# A nanobody against a DUF4296 domain-containing protein

## The starting interface

The starting design is a 124-residue nanobody (VHH) that lies against a largely helical surface of its target, a DUF4296 domain-containing protein from a Flavobacteriales bacterium. All structures and binding effects described here are inferred by computation, not observed in experiments.

Target sequence, possibly one domain of the protein: MVKNWILIISIFFVGCLTNKSTELVIPRDQFKEILIDIHKMELNHLDSVSILESVLANHNISYDLYKNTILFYSEEPSTMLDILYEVEDSVLD

Starting nanobody: QVQLQESGGGLVQAGGSLRLSCAASGRTSGLNAMGWFRQAPGKEREFVAAVRWSNGKAYYADSVKGRFTISRDNAKNTVFLQMNSLKPEDTAVYYCAGLEITFTENIVAVRIYWGKGTQVTVSS

Predicted complex (target, then binder):
Amino acid sequence: MVKNWILIISIFFVGCLTNKSTELVIPRDQFKEILIDIHKMELNHLDSVSILESVLANHNISYDLYKNTILFYSEEPSTMLDILYEVEDSVLD
Amino acid sequence: QVQLQESGGGLVQAGGSLRLSCAASGRTSGLNAMGWFRQAPGKEREFVAAVRWSNGKAYYADSVKGRFTISRDNAKNTVFLQMNSLKPEDTAVYYCAGLEITFTENIVAVRIYWGKGTQVTVSS
């Protein structure tokens, strides 16, 4: 009985912590879409600060969350490199 | 602003070894990581390996783990890919990639840079 409750709590807490960690950074698919939108607007030669503010507003994402997401992926550069390749591939179509 | 130059590709028999080099030049102060992708004919470009510039931590695709070793020379802004136990399925153009992360007063930016690629051909 107690052993089963401990296992259930551990699984639940791992799931909750995983979801909480996901909420501390932008989900990967949304982060990719943000980077795509930024890249497309840079091709139109818009101001970089204005571009970032507009894209984040459209996604309802704060600058702090965006910055934290980049810092998070800076510790795992293989994932960031994969995302950036996917962004470039999506834009080139 | 960052230029990447690969070298060391070529033709090798299965089971053989090759060592790739990639030198970075230009404005390299924002480099966070360097690594390698590869693209076989008719396939999407895929991740192979990367090394984090600050601490030398290495990352590998499952398909090359245990056979390939990535390393860096900070003084020369150069990364190396030692490829051992090569298989015909390792045949591809290998591209050097650089991850730049910069912080300006007003913006944080991420960029990827690519080399021109170097051909690796593994014959059976």

Numbering is sequential along each chain and follows no antibody scheme. In the binder's CDR3, L99 rests on target P77, M80 and L81, V108 on Y63, Y66, K67 and I70, V110 on I70 and L84, and I112 on L81 and L84. From CDR2, R52 forms a salt bridge with target E75, and Y59 hydrogen-bonds to the E75 backbone. Framework residues F37, R45 and W114 gather around target Y85.

Each design is made from, and compared with, the best one so far, called the reference. Initially this is the starting nanobody.

## CDR3 along the target helices

The first design combines V to Y at position 108 with I to Y at position 112, and is predicted to bind worse. Binder Y108 makes backbone hydrogen bonds to target Y63 and Y66, where valine packed, and reaches L71. Binder Y112 keeps target L84 but trades L81 for E88. The whole pose shifts, which suggests that the rings do not fit the space used by the smaller aliphatic side chains.

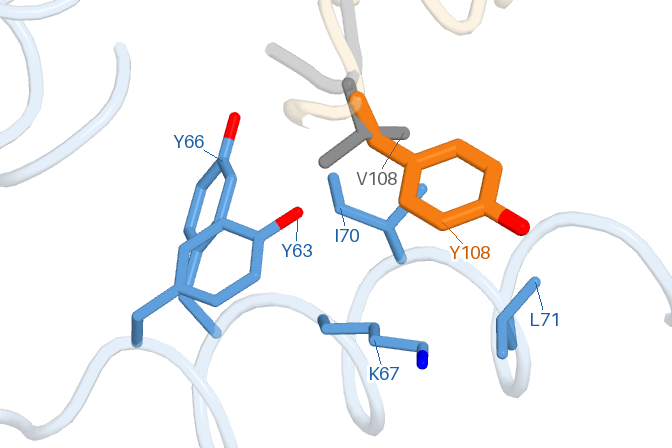
V to Y at position 108 beside target Y63, Y66, K67, I70 and L71, with the old side chain gray, the new one orange and target residues blue. Only one of the repeated predictions is pictured each time, with dashes for its possible hydrogen bonds; the text counts only contacts that most of the models share.

With L to V at position 99 and I to K at position 112, predicted affinity is far lower. The model cannot place this binder reliably, so there are no new contacts to read. Both original residues lie against target L81, and shortening one while charging the other plausibly spoils the fit to this nonpolar patch.

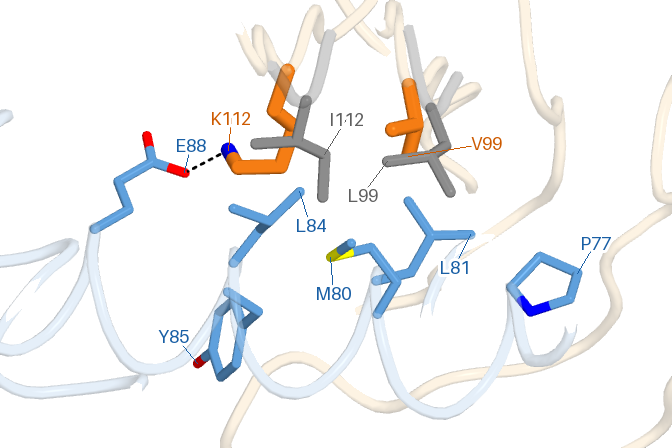
L to V at position 99 and I to K at position 112, with target P77, M80, L81 and L84.

## CDR1, CDR2 and the rim of CDR3

A design carrying R to Y at position 52 and N to W at position 106 scores below the reference. Its pose is uncertain. Tyrosine cannot reproduce the salt bridge from binder R52 to target E75, and tryptophan adds bulk where binder N106 has no lasting contact, but neither edit can be singled out.

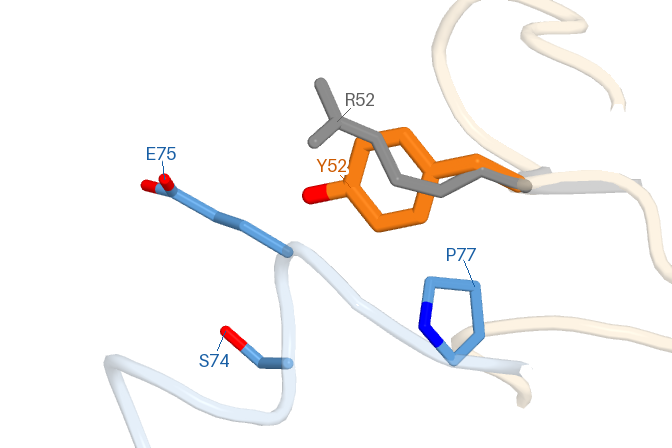
R to Y at position 52, with target S74, E75 and P77.

Pairing N to T at position 32 with R to S at position 52 leaves predicted affinity about the same. Binder T32 loses a faint contact with target S74 and P77, and S52 only brushes E75 and P77. The salt bridge is gone, but binder N55 now hydrogen-bonds to target E75, which may compensate.

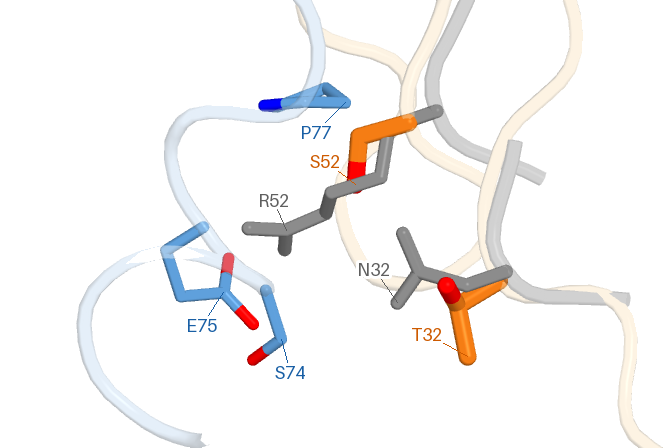
R to S at position 52 and N to T at position 32, near target S74, E75 and P77.

The modelled interaction gets weaker with N to L at position 106 and R to F at position 111. Binder L106 acquires a backbone-to-backbone hydrogen bond with target I11, while F111 lies on I6 instead of grazing L84 as arginine does. These partners belong to the target's hydrophobic N-terminal stretch, so the nonpolar edits may favor a different arrangement of the complex.

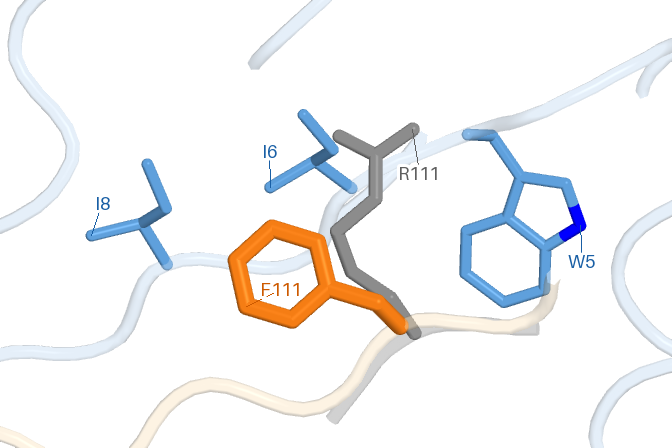
R to F at position 111 near target W5, I6 and I8, with the old binder laid onto the new pose.

After N to I at position 32 and G to A at position 98, the nanobody is less likely to bind, by the model. Binder I32 settles on target S74, which asparagine only skims, and A98 remains as marginal to target L81 as glycine. Binder V110 also gains target M80. These contacts do not explain the decline.

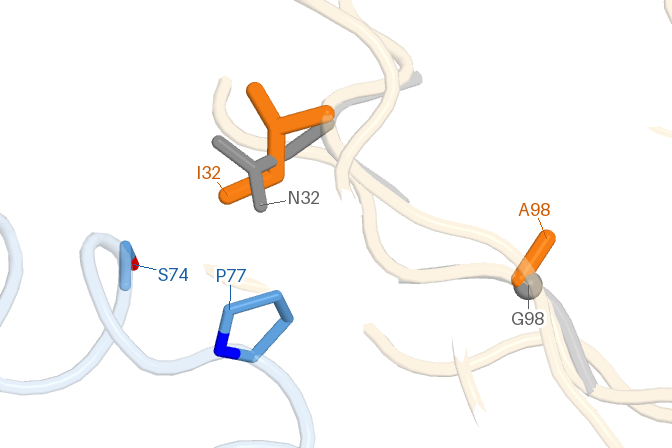
N to I at position 32 and G to A at position 98, with target S74 and P77.

## CDR3 over target I70 and L84

The next design has V to I at position 108 and I to L at position 112, and scores about level with the reference. Binder I108 keeps the same partners as valine. Binder L112 holds target L84 and exchanges L81 for Y85, while V110 picks up M80. Both sites appear to accept a similar aliphatic side chain.

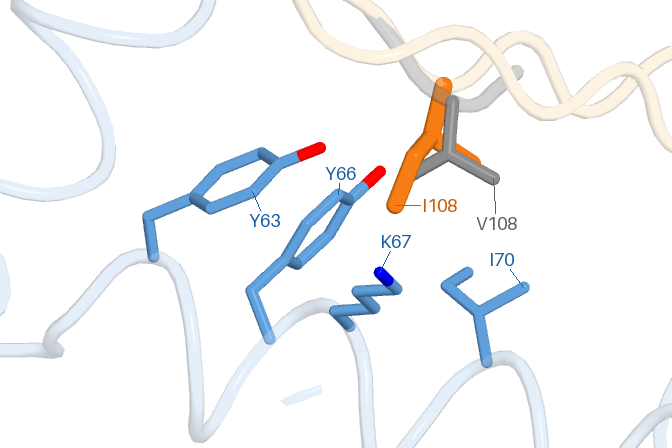
V to I at position 108, with target Y63, Y66, K67 and I70.

Predicted affinity is lower with I to L at position 101 and I to T at position 112. Binder residue 101 moves from target S74 to I70, and binder Y59 gains E76. At 112, threonine retains target L84 but loses L81. Unlike leucine it finds no replacement, perhaps because it is too short and polar to cover this surface.

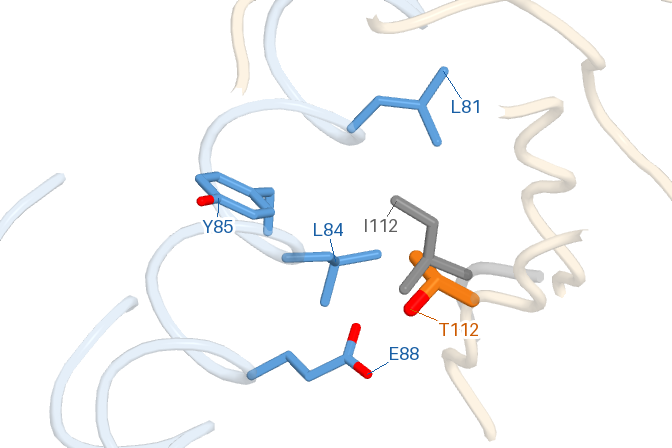
I to T at position 112, with target L81, L84, Y85 and E88.

Introducing I to T at position 107 and V to T at position 110 leaves the modelled interaction essentially unchanged. Binder residue 107 stays peripheral, skimming target L52 and Y63 instead of V49 and Y63. Binder T110 keeps target I70 and L84 and adds M80. Threonine has nearly the shape of valine, which may explain why it is tolerated here.

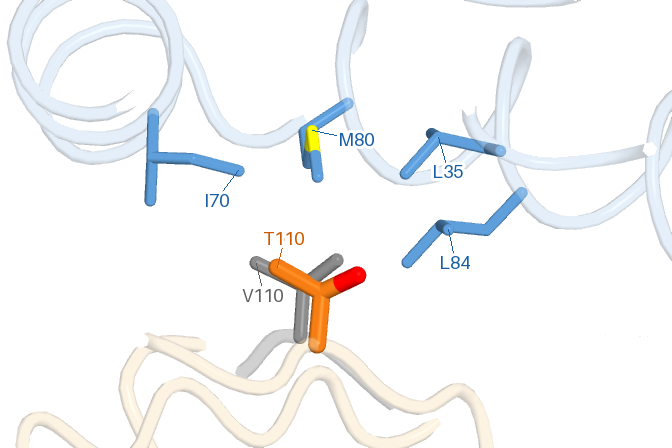
V to T at position 110, with target L35, I70, M80 and L84.

## Around target S74, P77 and L81

With A to Q at position 97 and N to Q at position 106, the design is predicted to bind far worse. No dependable pose emerges. In the reference, binder A97 only grazes target L81 and binder N106 has no stable partner, so lost contacts explain little. Glutamine may be too large for the base of CDR3.

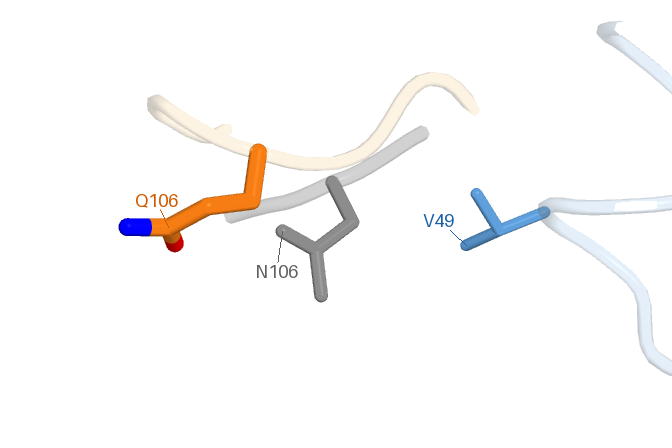
N to Q at position 106 near target V49, with the variant laid onto the earlier design's pose.

The combination of Y to K at position 59 and L to Y at position 99 scores below the reference. Again the binder's placement is unresolved. The first edit removes a ring that rests on target P77 and S78, and the second brings a larger, hydroxyl-bearing side chain to the nonpolar site at target P77, M80 and L81. Either could be responsible.

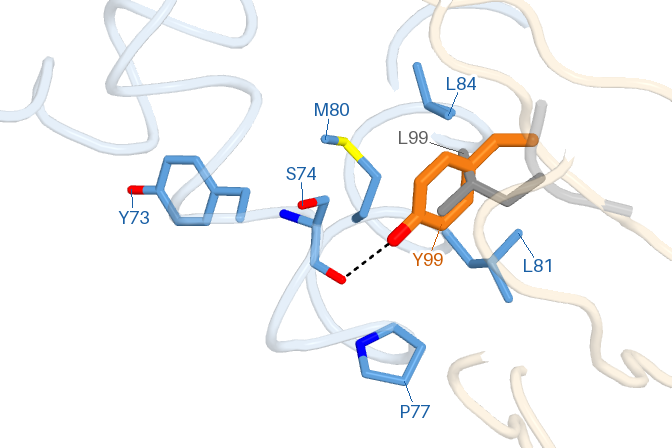
L to Y at position 99, with target Y73, S74, P77, M80, L81 and L84.

Predicted affinity holds roughly steady with F to I at position 103 and I to L at position 112. Binder I103 keeps target L71 and trades K67 for I70, so the contact with L71 apparently needs no aromatic ring. Binder L112 again lies on target L84 and Y85 rather than L81 and L84.

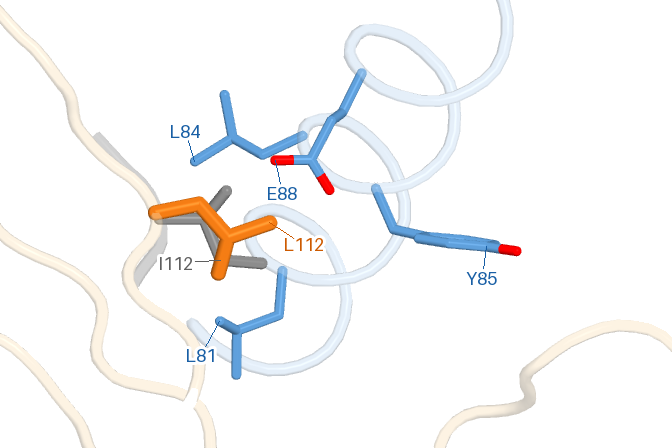
I to L at position 112, with target L81, L84, Y85 and E88.

A design with N to Y at position 32 and N to D at position 106 is about as likely to bind as the reference, by the model. Binder Y32 turns a faint contact with target S74 into packing and a hydrogen bond to its backbone, while D106 just reaches Y63. However, binder I101 loses S74, and Y59 exchanges target S78 for E76, so gains and losses may cancel.

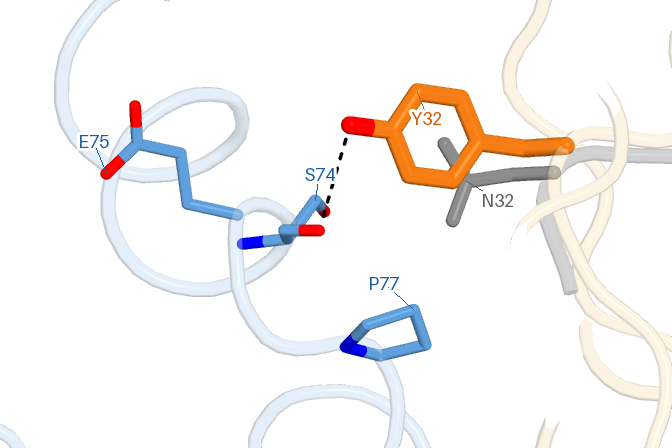
N to Y at position 32, with target S74, E75 and P77.

The edits N to H at position 106 and I to T at position 112 make the modelled interaction weaker. Binder H106 gains only a glancing contact with target Y63. Where isoleucine sits firmly on target L81 and L84, T112 merely brushes them and E88, again suggesting that threonine offers too little nonpolar surface.

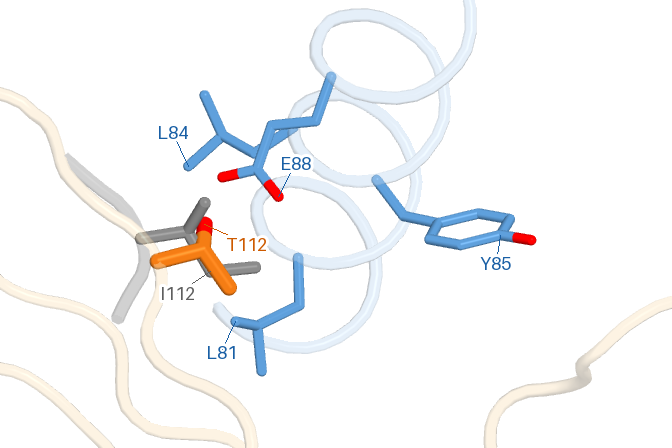
I to T at position 112, beside target L81, L84, Y85 and E88.

## The middle of CDR3

With F to L at position 103 and A to R at position 109, the design is predicted to bind better. It becomes the reference, and both edits are carried forward. Binder L103 keeps target L71 but releases K67, and R109, like the alanine it replaces, has no steady partner.

The new contacts arise elsewhere: binder R111 forms a salt bridge with target E42 and V110 gains M80, although Y59 loses S78. The edits may reposition the loop so that an existing arginine meets the acidic residue, but their separate contributions are unknown.

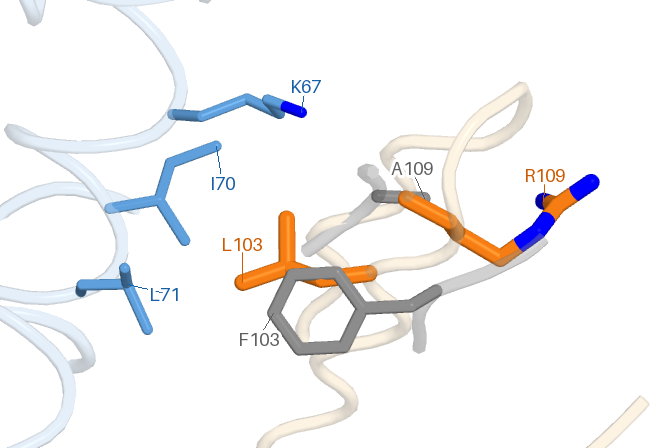
F to L at position 103 and A to R at position 109, with target K67, I70 and L71.

Adding I to N at position 107 and V to P at position 110 makes predicted affinity higher, and this design becomes the reference in turn. Binder N107 stays at the rim, lightly touching target S48 and L52 as well as Y63. Binder P110 keeps valine's contacts with target I70, M80 and L84 and extends to L35.

In addition, binder V108 gains a backbone hydrogen bond to target Y66, R109 comes to rest on I38, and F37 gains packing against Y85. Proline restricts the backbone while presenting a nonpolar ring, and may hold the loop in a shape suited to this surface, though the edit at 107 could also contribute.

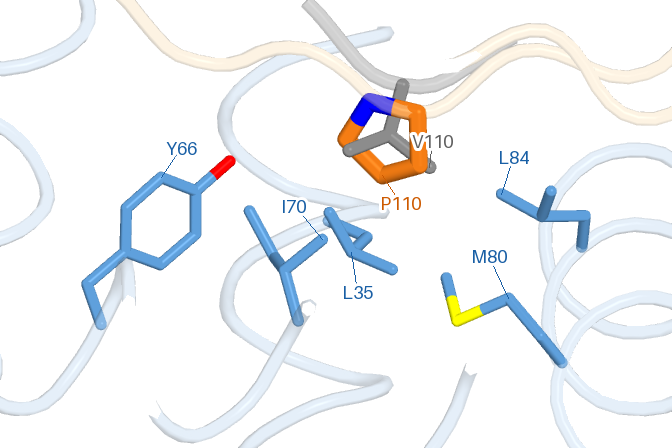
V to P at position 110, with target L35, Y66, I70, M80 and L84.

## Binder position 99 over target M80 and L81

The design with L to H at position 99 and I to N at position 112 scores far below the new reference. Both binder residues keep their packing partners, and H99 adds a hydrogen bond to target S74 and N112 one to the backbone of L81. Binder R109 gains target E42, while F37 loses Y85. The new bonds probably fail to repay the cost of stripping water from polar groups against a hydrophobic patch.

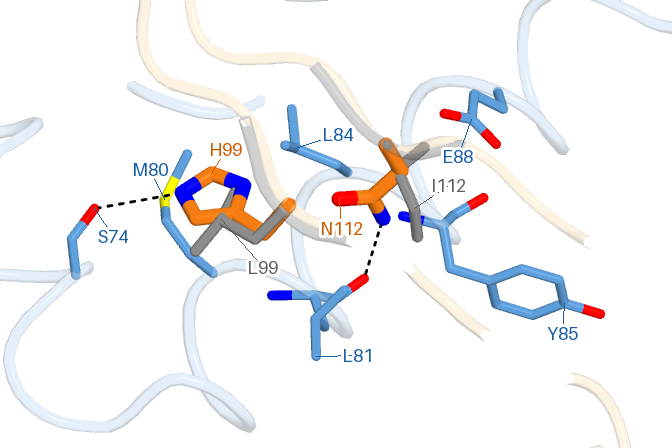
L to H at position 99 and I to N at position 112, with target S74, M80, L81 and L84.

With L to F at position 99 and N to V at position 107, the nanobody is predicted to bind worse. Binder F99 spreads beyond target M80 and L81 to S74, P77 and L84, but V107 loses the light rim contacts and V108 comes off I70. The larger ring may win its contacts at the expense of the rest of the loop.

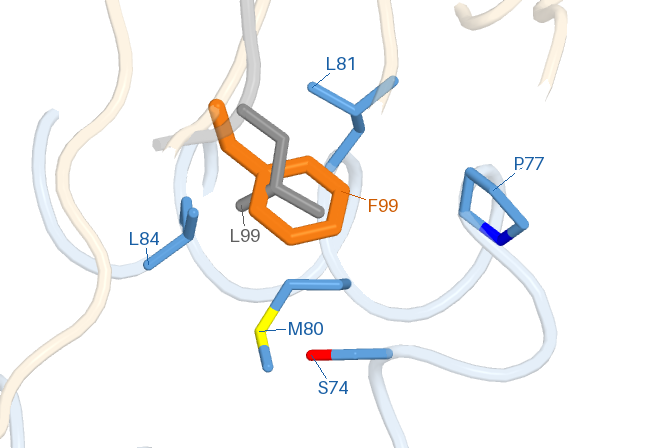
L to F at position 99, with target S74, P77, M80, L81 and L84.

Following L to T at position 99 and R to F at position 111, the modelled interaction gets much weaker. Binder T99 keeps target L81 but loses M80, and F111 gives up the salt bridge with E42 for a slight touch on L84. Binder Y59 shifts from target E76 to S78. Losing nonpolar packing and a charge pair together plausibly accounts for the large drop.

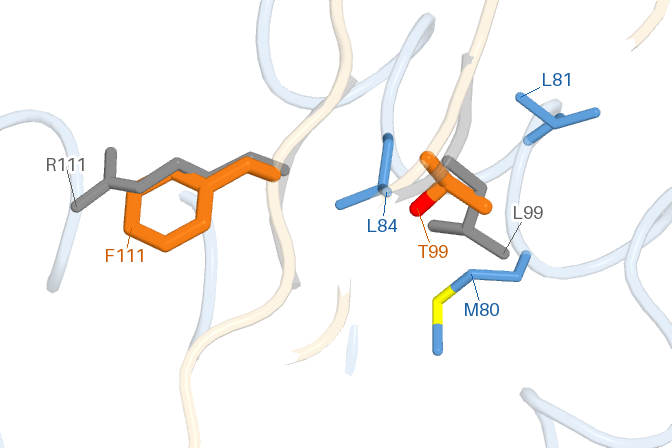
L to T at position 99 and R to F at position 111 near target M80, L81 and L84, with the old binder laid onto the new pose.

## The interface as a whole

The best design overall carries F to L at position 103, I to N at position 107, A to R at position 109 and V to P at position 110. It is predicted to bind far better than the starting nanobody, with moderate confidence in the modelled interface.

Final nanobody: QVQLQESGGGLVQAGGSLRLSCAASGRTSGLNAMGWFRQAPGKEREFVAAVRWSNGKAYYADSVKGRFTISRDNAKNTVFLQMNSLKPEDTAVYYCAGLEITLTENNVRPRIYWGKGTQVTVSS

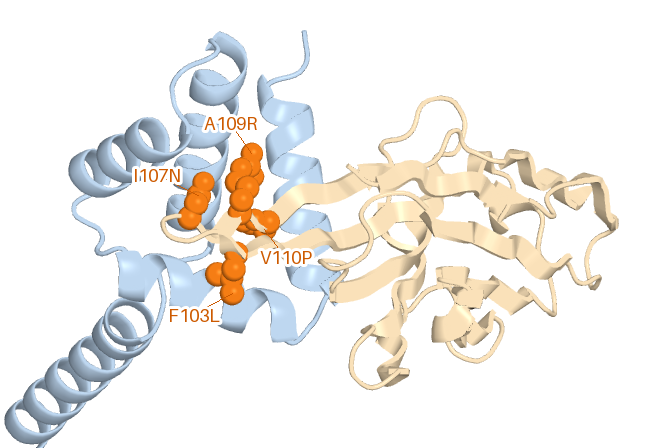
The whole final complex, with the target pale blue, the binder pale orange and the side chains that differ from the start as orange spheres.

Because the edits come in pairs, the preferences of single positions remain inferences. The predictions favor an aliphatic CDR3 core: leucine at 99 on target M80 and L81, isoleucine or leucine at 112 on L84, and valine or isoleucine at 108 on Y63, K67 and I70. Proline at 110, introduced with asparagine at 107, spans target L35, I70, M80 and L84.

Beside this core, the predictions favor positive charge facing target E42, which forms salt bridges with binder R109 and R111 in the final model. Binder R52 and Y59 hydrogen-bond to the backbone of target E75, though R52 appears replaceable by serine. The unedited framework residues F37, R45 and W114 cover target Y85, and W114 also hydrogen-bonds to E88.

The predictions disfavor designs with smaller, polar or aromatic replacements at binder position 99, polar or charged residues at 112, tyrosines at 108 and 112 together, phenylalanine at 111, or glutamines at 97 and 106 together. What they favor on this target is closely fitting aliphatic side chains over its hydrophobic helices, with charged and polar groups kept around the edge.